The starting design is an antibody Fv set against a bacterial HMA domain-containing protein, covering strands of the target and the loops beside them.

Target sequence: MHTTQRLTIPIDGLGCGGALRAEGVLSRLPGVIRAYVNPATEMGYVEYDPGQFDLSHLRSALARAGFEAGPPSIR

Starting Fv: VH: EVKLQESGGGLVQPGGSLKLSCATSGFTFSDYYMYWVRQTPEKRLEWVAYINLAGGYIYYPDTVKGRFTISRDNAKNTLYLQMSRLKSEDTAMYYCARDVFMQGSDYWGQGTTVTVSS VL: DIVLTQSPSSLSASLGDTITITCHASQNIKDDLSWYQQKPGNIPKLLIYKASTLHTGVPSRFSGSGSGTGFTLTISSLQPEDIATYYCQQEKTLPYTFGGGTKLEIK

Computed backbone of the complex, before any changes:
């Protein structure tokens, strides 16, 4: 049985074109299956494999790309 | 105009190998998640391989795990499926499809037929 | 794996009818269900995603509803071009799975 989990995360600093850049950052993290960033609501959506994904790297990866991330909400 | 075109199908004996290709155009290939989906002669649809943007996450269902390998070449805008140790139950039309998270698979190729028969 | 069970497996209806097709999921998939249409000889085409949102260009006589484990595709004012097999698909959990299909024919 494969386990898949999802989270949402608020992302500030998106600016023009930032949603696609933030989505790309999320999608390249180990264990991320898919990601989507909504530019209108400034929310990121991440589908991940909890056996491979390290939540502690999420906010730092976004910060290195110039984004400010709020706390994730795991669903 | 988004286009996906599969190639590489054919008739092969059990235990044989084939490599399928999916050439893409009309979109930024490296920004999309990609699948291989097959349709059996009984018209059942089965998802058989998944790869994320840079190939950092790959998934196979148990029916093909260990026998099929998905890969992508983002510089050539091409998706691949290497199939080995083929069985008669692998006989199907093989489609590539792009995925839009939370919006389904909006574009599919025309498919390439794989027939595994002795 | 999440099993999707479609009912009925086949259906015969008259032009102008309203028909419904159901899809039952073996686990809660929230609204992560899509519907695909495959006309004879053609590739599958996306109709509906997120249970109820019509894909671009899909006629408004198609509608989807449901959440959790029970989902319905409704086609109103049935037209000749609606002859097809309809598939539901979940994308909540890998492996993403399809229903067995519902073949629609016109009497």
């Amino acid at each position: 049985m494969h386990t898949t989990q999802r989270l949402t995360i608020p992302i500030d600093g998106l600016g023009c074109g930032g949603a696609l850049r933030a989505e790309g950052v999320l999608s390249r993290l180990p264990g991320v299956i898919r990601a989507y960033v909504n530019p209108a609501t400034e929310m990121g959506y991440v589908e991940y494999d909890p056996g491979q994904f390290d939540l502690s790297h999420l906010r730092s990866a976004l910060a290195r790309a110039g984004f400010e991330a709020g706390p994730p909400s795991i669903r | 105009e988004v286009k996906l075109q599969e190639s590489g199908g054919g008739l092969v004996q059990p235990g044989g190998s084939l490599k399928l290709s999916c050439a893409t155009s009309g979109f930024t290939f490296s920004d999309y998640y990609m699948y291989w989906v097959r349709q059996t002669p009984e018209k059942r649809l089965e998802w058989v391989a998944y790869i994320n943007l840079a190939g950092g996450y790959i998934y196979y269902p148990d029916t093909v795990k260990g026998r099929f390998t998905i890969s992508r070449d983002n510089a050539k805008n091409t998706l691949y499926l290497q199939m080995s140790r083929l069985k008669s139950e692998d006989t199907a039309m093989y489609y590539c499809a792009r995925d839009v998270f939370m919006q389904g698979s909006d574009y599919w190729g025309q498919g390439t037929t794989v027939t595994v028969s002795s | 794996d999440i099993v999707l069970t479609q009912s009925p497996s086949s259906l015969s209806a008259s032009l102008g009818d309203t028909i419904t097709i159901t899809c039952h999921a073996s686990q809660n998939i929230k609204d992560d269900l899509s519907w695909y249409q495959q006309k004879p000889g053609n590739i599958p085409k996306l109709l509906i995603y997120k249970a109820s949102t019509l894909h671009t260009g899909v006629p408004s006589r198609f509608s989807g509803s449901g959440s959790g484990t029970g989902f319905t595709l409704t086609i109103s004012s049935l037209q000749p071009e609606d002859i097809a097999t309809y598939y539901c698909q979940q994308e909540k959990t890998l492996p993403y799975t399809f229903g067995g299909g519902t073949k629609l024919e016109i009497k």

All structures and outcomes described here are computed predictions, not laboratory measurements. Binder residues carry H: or L: for the heavy or light chain, and unprefixed residues belong to the target. Numbering is sequential along each chain and follows no antibody scheme.

Target Arg34 sits at the center, forming salt bridges with H:Asp99 and L:Glu91 amid H:Tyr33, H:Phe101 and L:Tyr96. On one side, CDR-H2 covers the region around Ile33. On the other, Arg6 pairs with L:Asp32 but also lies near the positive L:Lys50. Each variant is built on and compared with the parent sequence, the best design so far.

## Variant 1: H:Tyr59 and L:Tyr96

Changing H:Tyr59 to Phe in CDR-H2 and L:Tyr96 to Gln in CDR-L3 lowers predicted affinity. In the parent, H:Tyr59 rests against His2, while L:Tyr96 lies against Arg34 and hydrogen-bonds to it and Glu47. Glutamine may be unable to replace that ring, but the variant cannot be placed reliably, and the two effects cannot be separated.

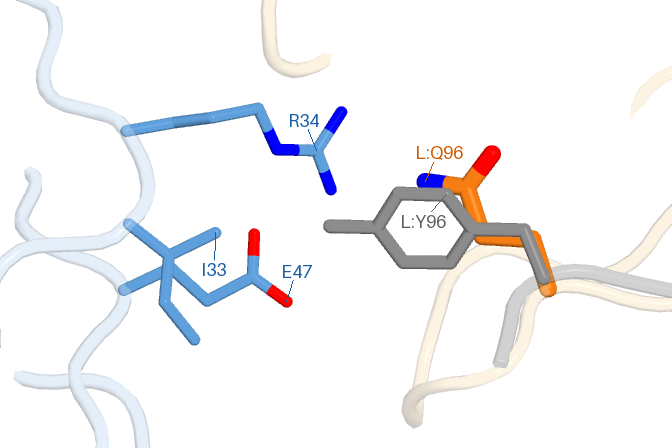
L:Tyr96 to Gln, with the old side chain gray, the new one orange, and target Ile33, Arg34 and Glu47 blue. The close-ups each come from a single predicted structure, whose polar contacts are dashed; the discussion ignores those that don't recur across predictions.

## Variant 2: H:Tyr50

With H:Tyr50 changed to Arg in CDR-H2, the Fv is predicted to bind far more weakly. The tyrosine leans on Ile33 and hydrogen-bonds to its backbone. Arginine's contacts are uncertain, but it plausibly sacrifices that fit while bringing positive charge near Arg34.

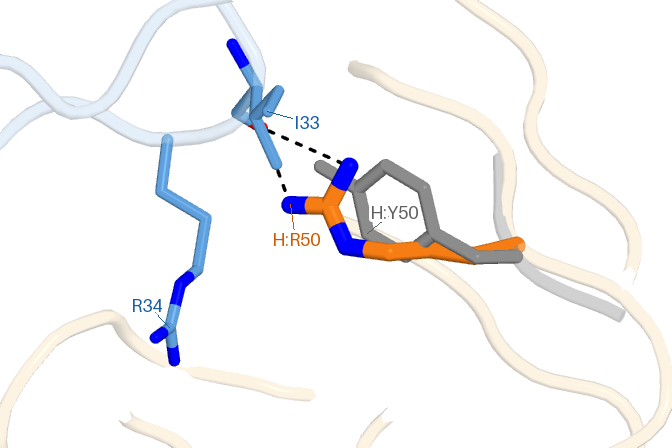
H:Tyr50 to Arg, beside target Ile33 and Arg34.

## Variant 3: L:Asp32

Changing L:Asp32 to Tyr in CDR-L1 leaves predicted affinity about the same. Packing against Arg6 replaces the salt bridge to it, and L:Lys50 is no longer close to that arginine. New packing and less repulsion may offset the lost charge pair. The parent keeps its aspartate.

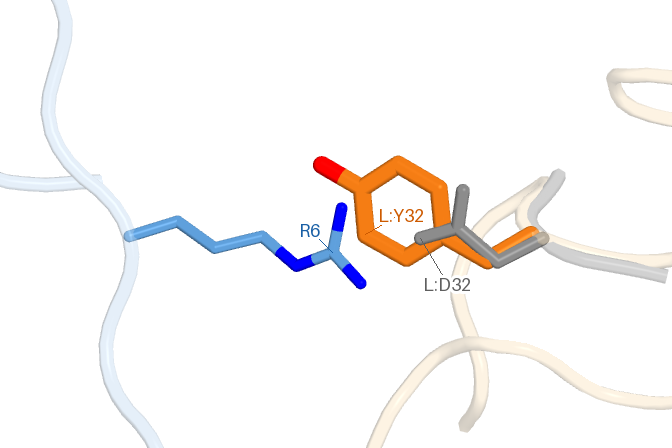
L:Asp32 to Tyr, beside target Arg6.

## Variant 4: H:Tyr35 and H:Tyr57

Together, H:Tyr35 to Ser in CDR-H1 and H:Tyr57 to Ala in CDR-H2 are predicted to destabilize the complex greatly. In the parent, H:Tyr35 has no consistent target contact, whereas H:Tyr57 hydrogen-bonds to His2 and Asp49 and nestles against Gly31, Ile33, Asp49 and Gln52. Losing the H:Tyr57 ring seems the likelier cause, though a double substitution with no dependable structure cannot establish this.

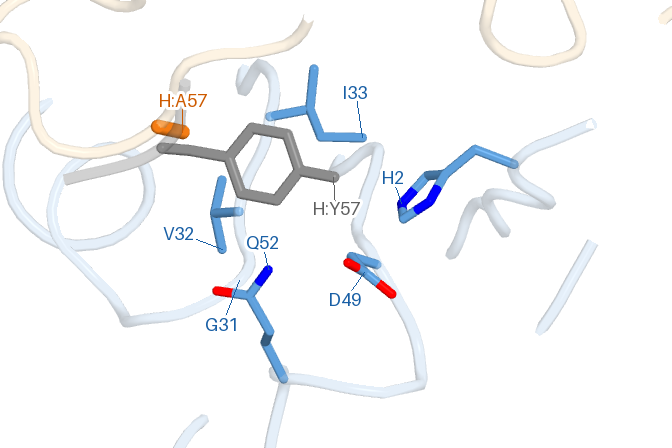
H:Tyr57 to Ala, with target His2, Gly31, Val32, Ile33, Asp49 and Gln52.

## Variant 5: H:Asn52

The CDR-H2 substitution H:Asn52 to Thr gives much lower predicted affinity. Asparagine hydrogen-bonds to the backbone of Ser27 and Val32. The variant's binding geometry is unresolved, but the shorter, branched threonine probably cannot reach the same partners. Backbone groups have little freedom to follow a changed side chain.

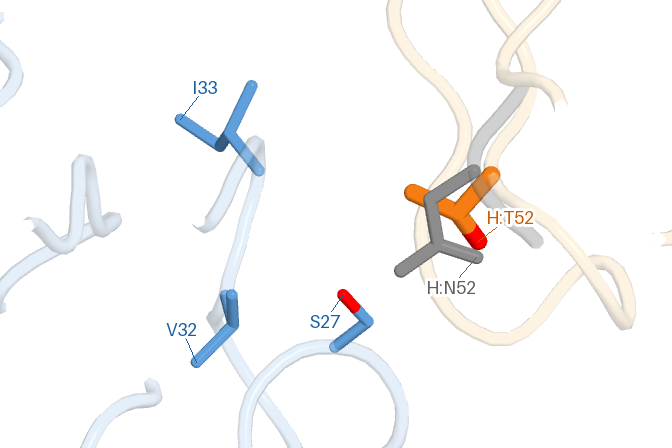
H:Asn52 to Thr, near target Ser27, Val32 and Ile33.

## Variant 6: H:Tyr57

A variant carrying only H:Tyr57 to His is predicted to bind much more weakly. No trustworthy arrangement of the complex emerges. Histidine is aromatic and polar, yet presumably too short to reproduce tyrosine's packing and its hydrogen bonds to His2 and Asp49. A need for reach would also fit the alanine result.

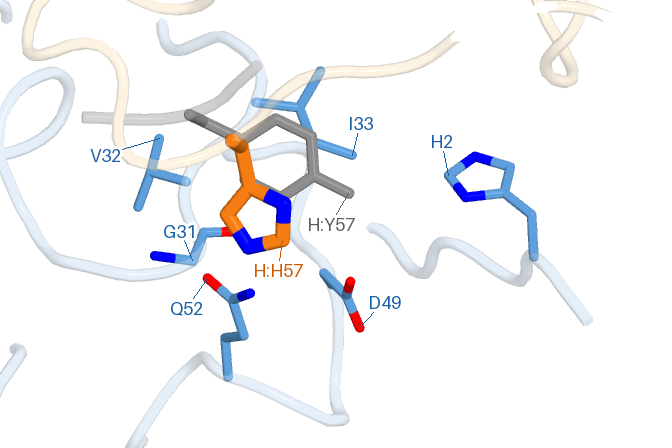
H:Tyr57 to His, with target His2, Gly31, Val32, Ile33, Asp49 and Gln52.

## Variant 7: H:Gln103 and L:Lys30

Combining H:Gln103 to Arg in CDR-H3 with L:Lys30 to Trp in CDR-L1 raises predicted affinity. The glutamine has no lasting target contact, and its replacement only grazes Tyr36. The lysine merely brushes Arg75, whereas tryptophan lies against both Arg6 and Arg75. L:Lys50 also ceases to crowd Arg6.

A broad aromatic face suits arginine's flat guanidinium group better than another positive charge does, which offers an explanation, although neither substitution is tested alone. Both enter the parent sequence.

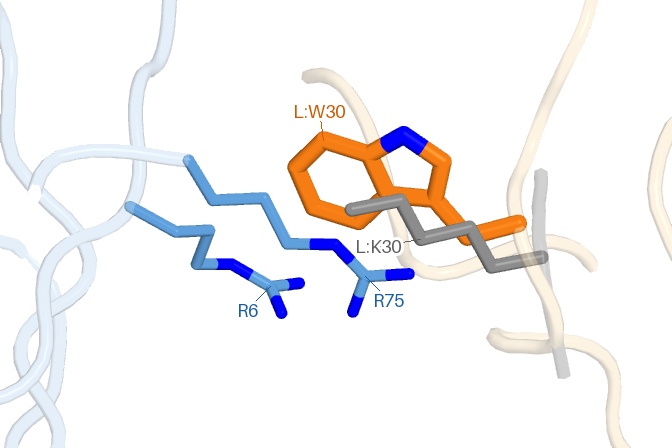
L:Lys30 to Trp, beside target Arg6 and Arg75.

## Variant 8: H:Tyr35

Changing H:Tyr35 to Ile in CDR-H1 makes little difference to predicted affinity. In the current parent, tyrosine has only a glancing contact with Arg34, and isoleucine makes no regular target contact, so there is apparently little to lose. Tyrosine stays.

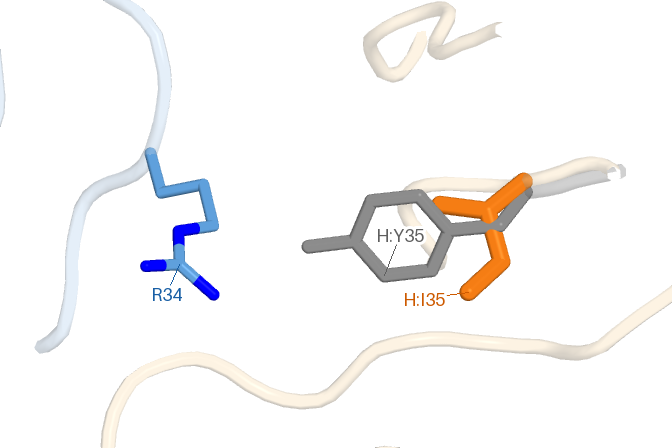
H:Tyr35 to Ile, near target Arg34.

## Variant 9: H:Tyr33

With H:Tyr33 changed to Phe in CDR-H1, the Fv is predicted to bind about as tightly as before. Removing the hydroxyl costs hydrogen bonds to Ser27 and the Ala35 backbone, but the ring sits against Ser27 and Arg34. Packing may therefore matter more here than hydrogen bonding. The substitution is not retained.

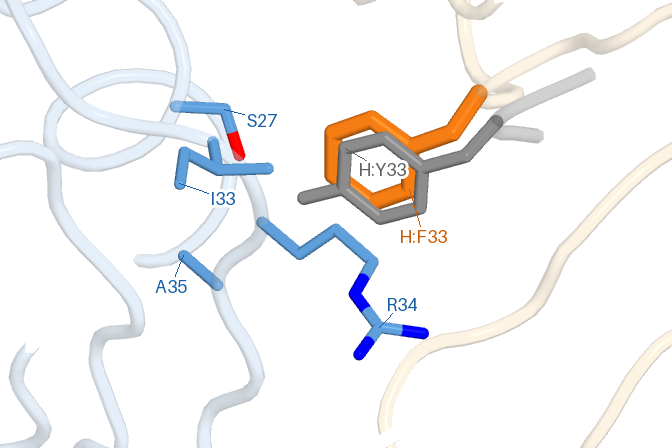
H:Tyr33 to Phe, with target Ser27, Ile33, Arg34 and Ala35.

## Variant 10: L:Tyr96

In CDR-L3, L:Tyr96 to Phe is predicted to destabilize the complex. The ring still meets Arg34, but the hydrogen bonds to Arg34 and Glu47 disappear, and L:Lys50 now lies near Arg6 and Arg75. This hydroxyl appears to matter, consistent with the earlier glutamine variant. The same chemical change can thus be harmless at one position and costly at another.

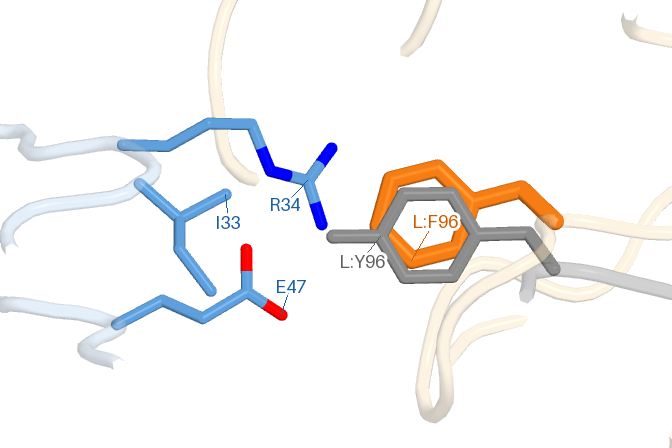
L:Tyr96 to Phe, with target Ile33, Arg34 and Glu47.

## Variant 11: H:Tyr33 and H:Phe101

Pairing H:Tyr33 to Glu in CDR-H1 with H:Phe101 to Ile in CDR-H3 sharply lowers predicted affinity. Both parent rings touch Arg34, and H:Phe101 also spreads across Arg6, Ala35, Tyr36, Tyr45, Val46 and Glu47. Lost aromatic packing is a reasonable explanation, but the new contacts cannot be modelled reliably, and neither substitution can be blamed alone.

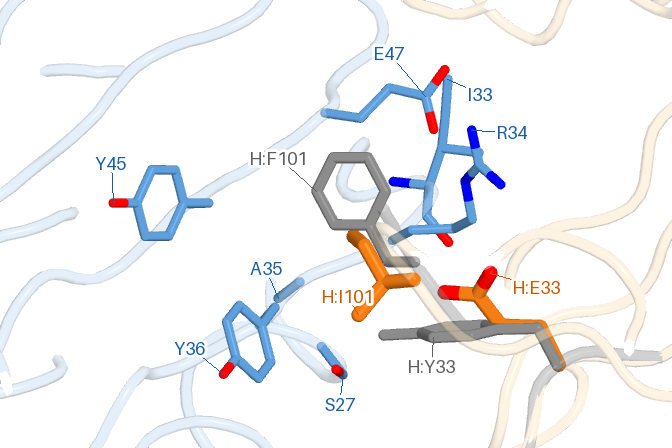
H:Phe101 to Ile and H:Tyr33 to Glu, laid onto the parent's pose, with target Ser27, Ile33, Arg34, Ala35, Tyr36, Tyr45 and Glu47.

## Variant 12: L:Lys92

The variant with L:Lys92 to Asp in CDR-L3 is predicted to bind far more tightly. Lysine contacts Thr4 through a backbone hydrogen bond, whereas aspartate forms a salt bridge with Arg75, which now pairs with L:Asp32 as well.

Reversing the charge beside this positive patch seems to outweigh several costs: H:Tyr33 loses its bond to Ser27, L:Trp30 leaves Arg6, and L:Lys50 sits near both Arg6 and Arg75. L:Asp92 joins the parent sequence.

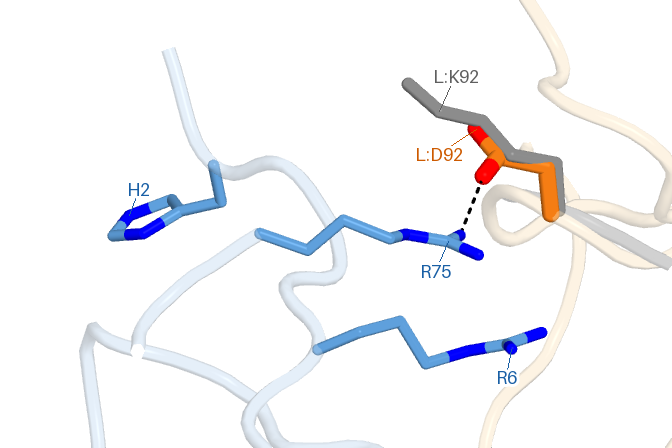
L:Lys92 to Asp, with target His2, Arg6 and Arg75.

## Variant 13: H:Phe101

Changing H:Phe101 to Trp in CDR-H3 is predicted to destabilize the complex severely. Tryptophan touches everything phenylalanine does in the current parent, plus Val46, and L:Lys50 is no longer near Arg75, so the contacts do not explain the loss. The larger ring may fit only with strain.

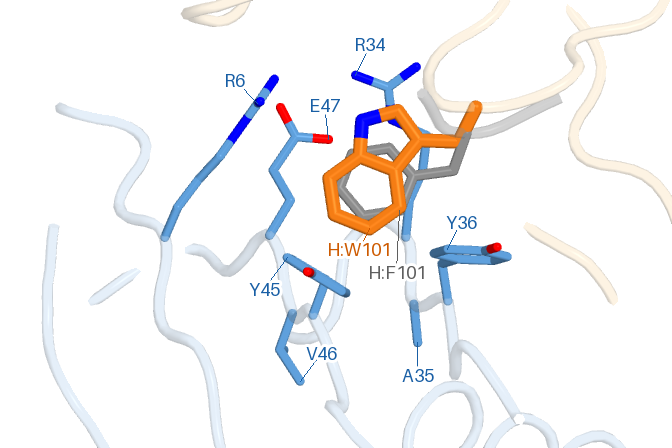
H:Phe101 to Trp, with target Arg6, Arg34, Ala35, Tyr36, Tyr45, Val46 and Glu47.

## Variant 14: L:Glu91

For L:Glu91 to Asp in CDR-L3, predicted affinity is higher. Both residues form a salt bridge with Arg34 and hydrogen-bond through their own backbone to Arg6 and Arg34, but aspartate also packs against Arg34. Being one methylene shorter, it may hold the same charge in a snugger fit. It is carried forward.

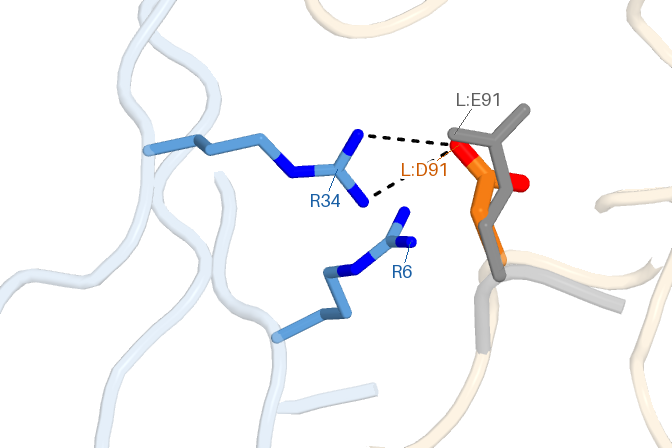
L:Glu91 to Asp, beside target Arg6 and Arg34.

## Variant 15: L:Thr93

Changing L:Thr93 to Ser in CDR-L3 leaves predicted affinity essentially unchanged. Threonine skims Thr4, while serine lightly touches Thr4 and Glu47, and neighboring L:Leu94 gains packing against Thr4. The threonine methyl group seems to matter little, and the parent stays as it is.

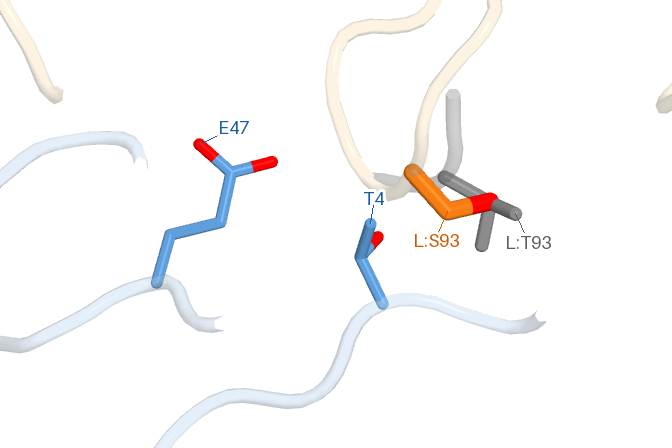
L:Thr93 to Ser, near target Thr4 and Glu47.

## The resulting design

The best design carries H:Gln103 to Arg, L:Lys30 to Trp, L:Glu91 to Asp and L:Lys92 to Asp, and is predicted to bind far more tightly than the starting Fv.

Final Fv: VH: EVKLQESGGGLVQPGGSLKLSCATSGFTFSDYYMYWVRQTPEKRLEWVAYINLAGGYIYYPDTVKGRFTISRDNAKNTLYLQMSRLKSEDTAMYYCARDVFMRGSDYWGQGTTVTVSS VL: DIVLTQSPSSLSASLGDTITITCHASQNIWDDLSWYQQKPGNIPKLLIYKASTLHTGVPSRFSGSGSGTGFTLTISSLQPEDIATYYCQQDDTLPYTFGGGTKLEIK

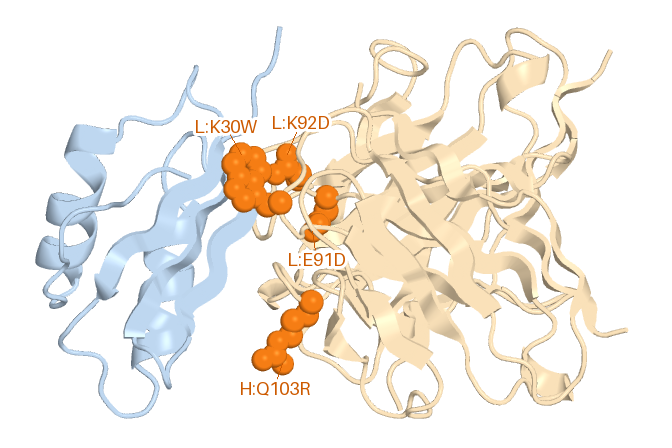
The whole final complex, with the target pale blue, the binder pale orange, and side chains that differ from the start as orange spheres.

The predictions favor a binder that meets this target's arginines with acids and aromatic rings. Around Arg34, that means the short L:Asp91 alongside H:Asp99, a hydroxyl-bearing ring at L:Tyr96, phenylalanine at H:101, and either tyrosine or phenylalanine at H:33. Toward Arg6 and Arg75, they favor L:Asp92 above all, while L:Trp30 and H:Arg103 are supported only as a pair. Around Ile33, they favor keeping H:Tyr50, H:Asn52 and H:Tyr57.

The modelled complex tolerates isoleucine at H:35 and serine at L:93. It also tolerates tyrosine at L:32, though that result precedes the salt bridge between L:Asp32 and Arg75. The predictions argue against positive charge at H:50 or L:92, threonine at H:52, smaller side chains at H:57, a bulkier ring at H:101, and removal of the L:Tyr96 hydroxyl.